Reshaping a minibinder for a DUF3293 protein

The target is a DUF3293 domain-containing protein from Alphaproteobacteria. Its binding site combines a helix, several strands and the surrounding loops.

Target sequence: MPVSEVPAELIEAYKRTQYLVHTKDGILALRVGQPSNELADLIHAAQAVSGTFITAENPFSEALAADENKARQAHLREDLVGLGAVVIDGAGQGNDPSWPAEASYAAIGISLEQACELGRKYQQNAIIWFDASGTPELIVLR

Starting minibinder, 63 residues long: SDEELKEAFEKFKKAFKELIEEGKHEEANELVDSMEKQLKNSGSDKELVKELLIELYEMRAPL

Co-folded model of the target and the binder:
């Protein structure tokens, strides 16, 4: 079996993180492995079957200057729109709320293959993927 | 000792937050790398080390 380059403790950190989707009706908080009826409803409302929660910020968890992260996020948003996704602003929020959230997108109407390709393009350790059931799944990319 | 490692980790968290607030990203990344190495090479309790590593990674970037 191939050995993942991502430390097991980093994967556990991702599983403990809240992935916030800033919907028109309020903030939807997602967690890996926790089904969400609200997320399933969003997917169905968009007439889609899947989507991703993804960021371009801080490649391989290395902090970057705010200007560089902003440019990366703009390019990712363009890529997602170009694929036909419904793009919703979001943020990843670790356990301590005093730390800055990591700007992200929920992109409805994105296949697993598309999500993985984008995650690799932007040097991310992982992406979150979900099907119509609304259950977020952690997909480790390296 | 376990208590010395916990104290070092609390000092690390404060220093990391200050560096990020000051825009000193390269220094912040180096501090994280140093703390990560210290945790992995410590003689402390394995469960303590595991939990501190998880907390370090939660602080750094959620994805």

The binder's first helix meets target W99, its second meets the target loop around E62, and its third lies along target E9 to R16. Its tail reaches the strands around target Y19. Every structure and outcome here reflects a computational prediction, not a laboratory measurement. Each candidate is built from the reference, the best design so far, and compared with it. Substitutions always refer to the binder.

Q: If we make I20V and L63Y, do we lose affinity?

A: Yes, predicted affinity falls. Binder L63, the last residue, nestles against target Y19, F53, T55, A126 and I128. Tyrosine finds new hydrogen bonds but leaves F53, A126 and I128, apparently a poor trade. In the first helix, V20 loses only a glancing touch on target A63.

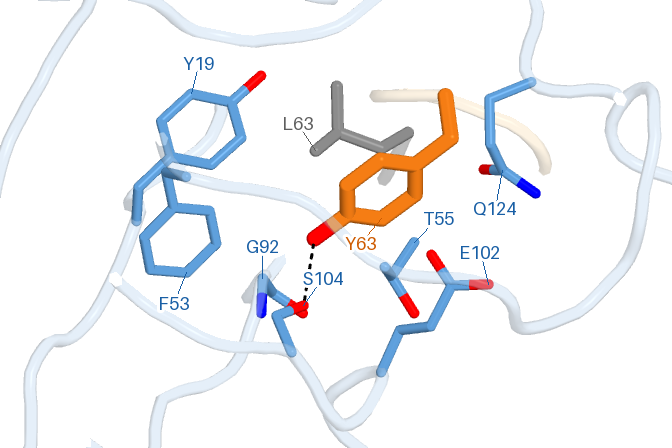
L63Y near target Y19, F53 and T55, with the old side chain gray, the new one orange and target residues blue. In every panel, a dashed line is a polar contact in that particular model; the text follows the consensus of the predictions, so the two can differ.

Q: Which direction does affinity move with N29E and L63F?

A: Sharply downward, in the prediction. Binder N29, in the second helix, hydrogen bonds to target E62, which could repel a glutamate, while phenylalanine may crowd the tail's niche. The candidate has no reliable modelled placement, so both explanations are tentative.

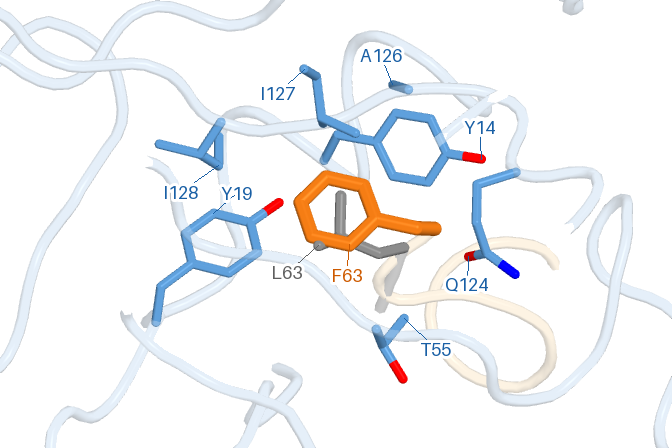
L63F with target Y14, Y19, A126 and I128.

Q: If the binder carried I54F and A61E, would binding get stronger?

A: No, it is predicted to weaken greatly. Binder I54 sits against the target helix, and A61 in the tail touches target S61. Added bulk or charge may fit poorly, but the new complex is too uncertain to tell.

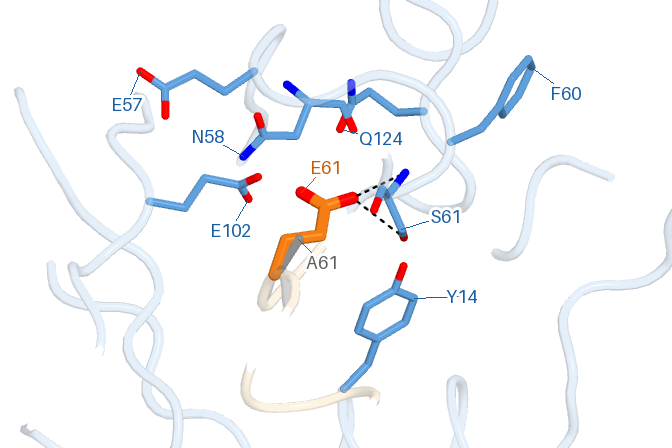
A61E with target N58, S61 and E102.

Q: Should I prioritize Y57F and A61H when choosing binders to make?

A: No, expected binding falls. Binder F57 keeps tyrosine's contacts with target P7, E9 and L10, and H61 adds target N58 and A63 to its neighbours. These contacts do not explain the loss.

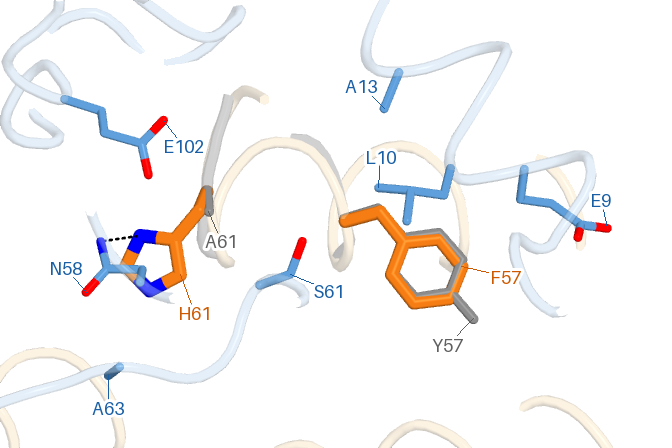
Y57F and A61H with target E9, L10, N58 and S61.

Q: Do K17R and E58Y cost us affinity?

A: Yes, computed affinity drops. Binder R17 stays on target W99. In the third helix, Y58 extends beyond target A13 to R16, T17, G94 and N95, so touching more of the target is no guarantee of improvement.

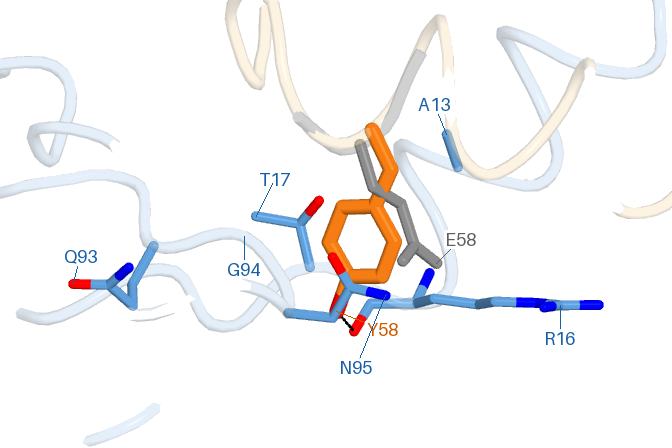
E58Y with target A13, R16, T17 and N95.

Q: Which way does affinity go with K50R and M59I?

A: Upward, by prediction, and this candidate becomes the reference. Both positions lie in the third helix. Binder I59 keeps methionine's contact with target W99, perhaps benefiting from a less flexible side chain. Binder R50 trades a faint touch on target E9 for proximity to the similarly charged R16, hardly an obvious advantage. Meanwhile, the tail leucine gains target Y14 and loses F53. The source of the gain is unclear.

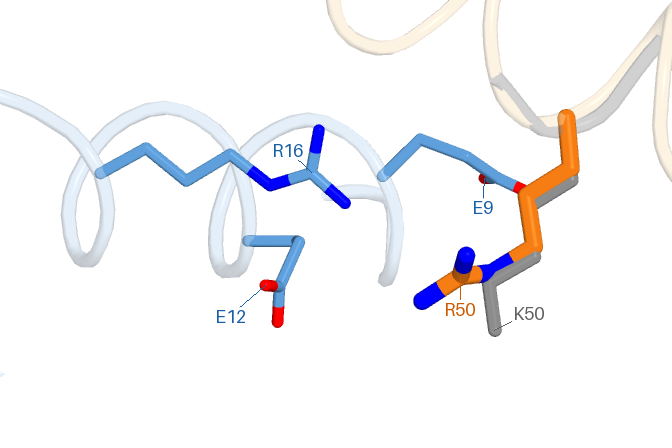
K50R with target E9, E12 and R16.

Q: Would L53Y and E58D strengthen binding?

A: No, modelled binding weakens. Binder Y53 meets target E9 as leucine does, while the shorter D58 moves from target A13 to G94 and N95. Elsewhere, binder K13 loses target W99 and the tail loses target Y14, which may contribute.

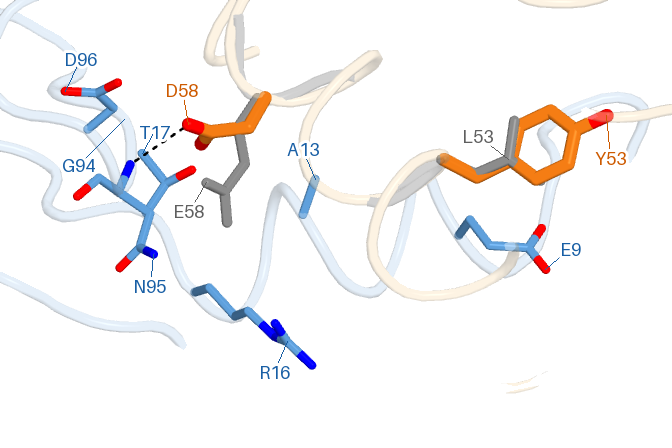
L53Y and E58D with target E9, A13, G94 and N95.

Q: Should I prioritize K17R and D33R?

A: Yes, predicted binding rises, and both enter the reference. Binder R17 keeps target W99 and adds hydrogen bonds to the side chain and backbone of S98. In the second helix, D33 has no steady partner, whereas R33 forms a salt bridge with target E62. Opposite charges plausibly help, though neither substitution is tested alone.

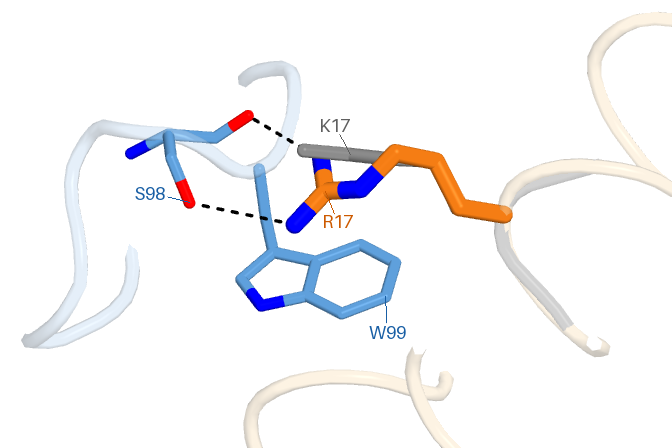
K17R with target S98 and W99.

Q: If we make E58W and R60E, do we lose affinity?

A: Yes, predicted affinity declines. Binder W58 spreads from target A13 to R16, G94 and N95 and gains hydrogen bonds. Binder E60 still touches target S61, but may put an unwelcome negative charge near E62.

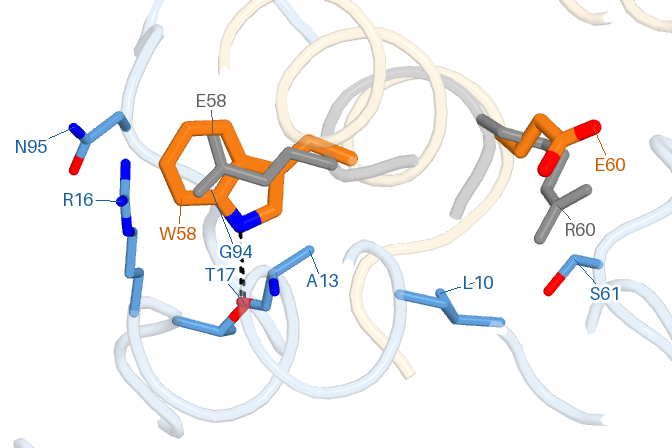
E58W and R60E with target A13, T17, S61 and N95.

Q: Where does affinity move with I54K and E58Y?

A: Far downward, as computed. Binder I54 rests against target E9, E12, A13 and R16. Lysine gains a salt bridge to E12 but gives up packing on A13 and R16, and brings positive charge near the latter. Binder E51 also loses its salt bridge to target R16. The added reach of binder Y58 to target G94 and N95 apparently cannot compensate.

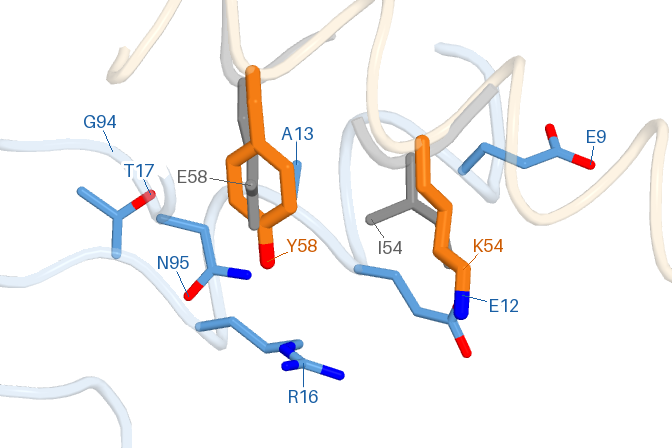
I54K and E58Y with target E12, A13, R16 and N95.

Q: Would a binder carrying I54D and E58T hold more tightly?

A: No, its predicted hold is much weaker. Both small polar side chains only graze the target helix. Binder E51 and L53 also lose target R16 and E9, respectively, suggesting that isoleucine's hydrophobic bulk helps seat this whole stretch.

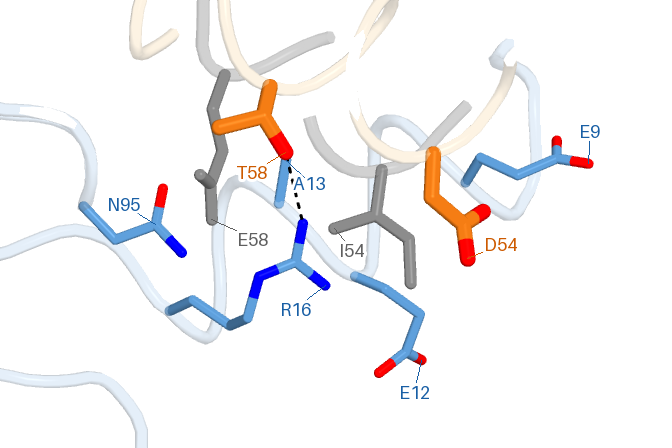
I54D and E58T with target E9, A13 and R16.

Q: Do Y57P and P62D deserve priority?

A: No, expected binding falls steeply. Proline removes the ring lying on target P7, E9 and L10 and may distort the third helix. Aspartate replaces the rigid tail proline beside target G92 and E102, risking repulsion from the latter. Without a dependable modelled complex, these remain inferences.

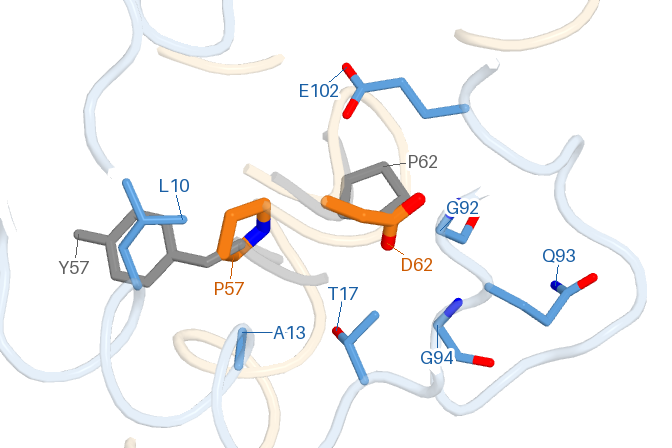
Y57P and P62D with target L10, G92 and E102.

Q: Do we give up affinity with Y57F and L63H?

A: Yes, the predicted loss is large. Binder F57 again preserves its contacts, but H63 only brushes the site that leucine fills, and its backbone hydrogen bond to target E102 disappears. A polar ring probably suits this largely hydrophobic niche poorly.

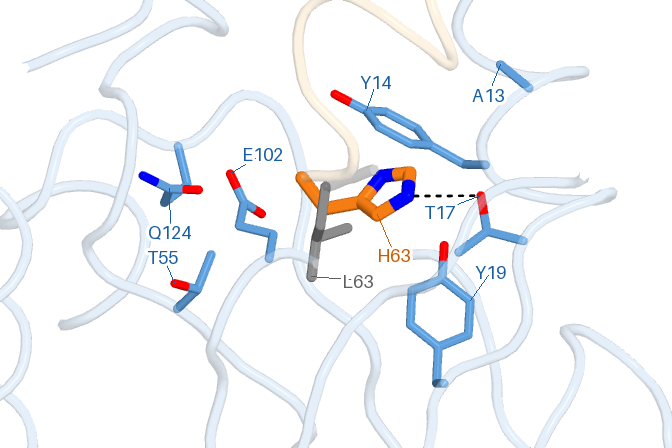
L63H with target Y14, Y19, T55 and E102.

Q: Which direction does affinity take with R33N and L53H?

A: Steeply downward, in the model. Neutral binder N33 loses the salt bridge to target E62, while H53 still touches target E9. This supports a role for the charge pair, although replacing leucine may also matter.

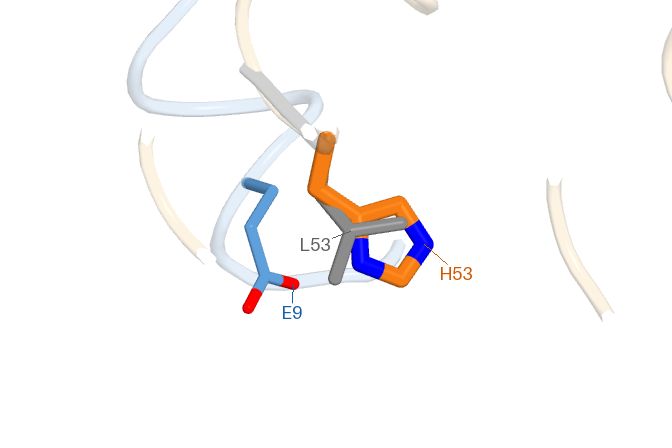
L53H with target E9.

Q: If the binder carried I20K and H25A, would binding get stronger?

A: Yes, it is predicted to, and this becomes the reference. Binder K20 drops isoleucine's faint contact with target A63. In the second helix, A25 keeps target A63 and L64 but releases A65. A smaller residue may sit more comfortably against that loop, though the contacts alone do not explain the gain.

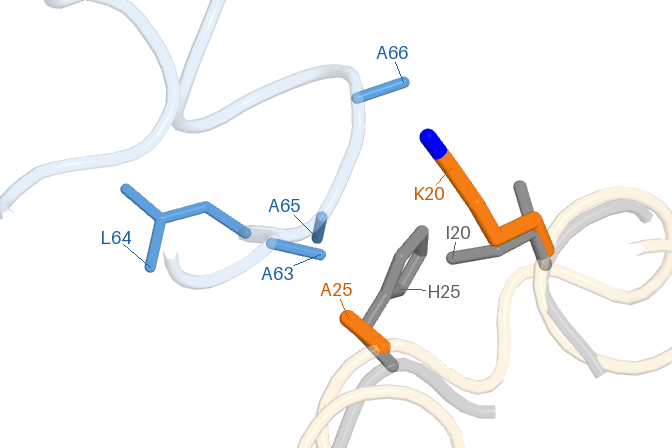
I20K and H25A with target A63, L64 and A65.

Q: Should K13M and R60K be a priority?

A: No, computed binding falls. In the first helix, K13 lies against target W99, which methionine hardly reaches. Binder K60 keeps arginine's contact with target S61. Binder E58, which in this reference meets target G94 and hydrogen bonds to the N95 backbone, shifts to A13. Either loss could contribute.

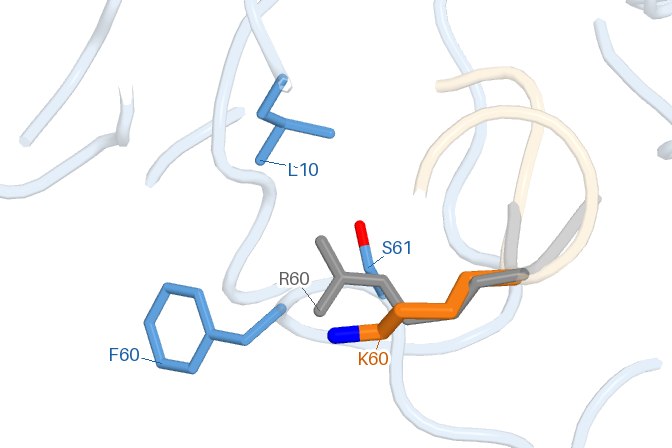
R60K with target L10, F60 and S61.

Q: If we make A25V and R60S, do we lose affinity?

A: No, predicted affinity stays about the same, and the reference stands. Binder V25 keeps target A63 and L64, while S60 only skims target S61. Binder E58 again shifts to target A13, so that movement alone seems insufficient to explain the previous loss.

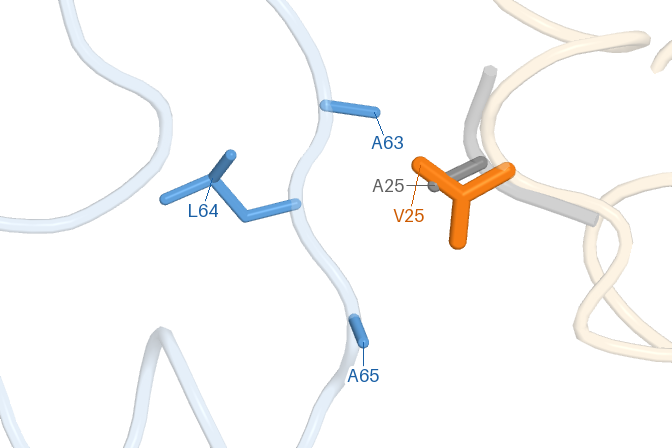
A25V with target A63, L64 and A65.

The best design carries K17R, I20K, H25A, D33R, K50R and M59I. It is predicted to bind far better than the start, with a confidently modelled interface.

Final sequence: SDEELKEAFEKFKKAFRELKEEGKAEEANELVRSMEKQLKNSGSDKELVRELLIELYEIRAPL

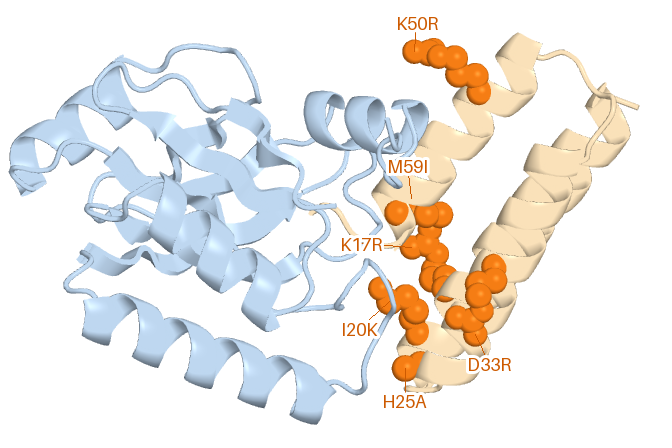
The final complex, with the target pale blue, the binder pale orange and side chains that differ from the start as orange spheres.

The predictions favor two aliphatic anchors on the binder: I54 against the target helix, and L63 among target Y14, Y19, F53, A126 and I128. Around them, they favor binder R33 paired with target E62, binder E51 paired with target R16, and binder K13, F16, R17 and I59 gathered around target W99. A small side chain at binder position 25 suits the loop at target A63 and L64, and the best design retains its own N29, L53, Y57, E58, A61 and P62.

Because substitutions come in pairs, individual blame is uncertain. Still, the predictions discourage aromatic rings at binder position 63, charged or aromatic residues at 54, large rings at 58, proline within the third helix, and new acidic side chains facing target E62 or E102.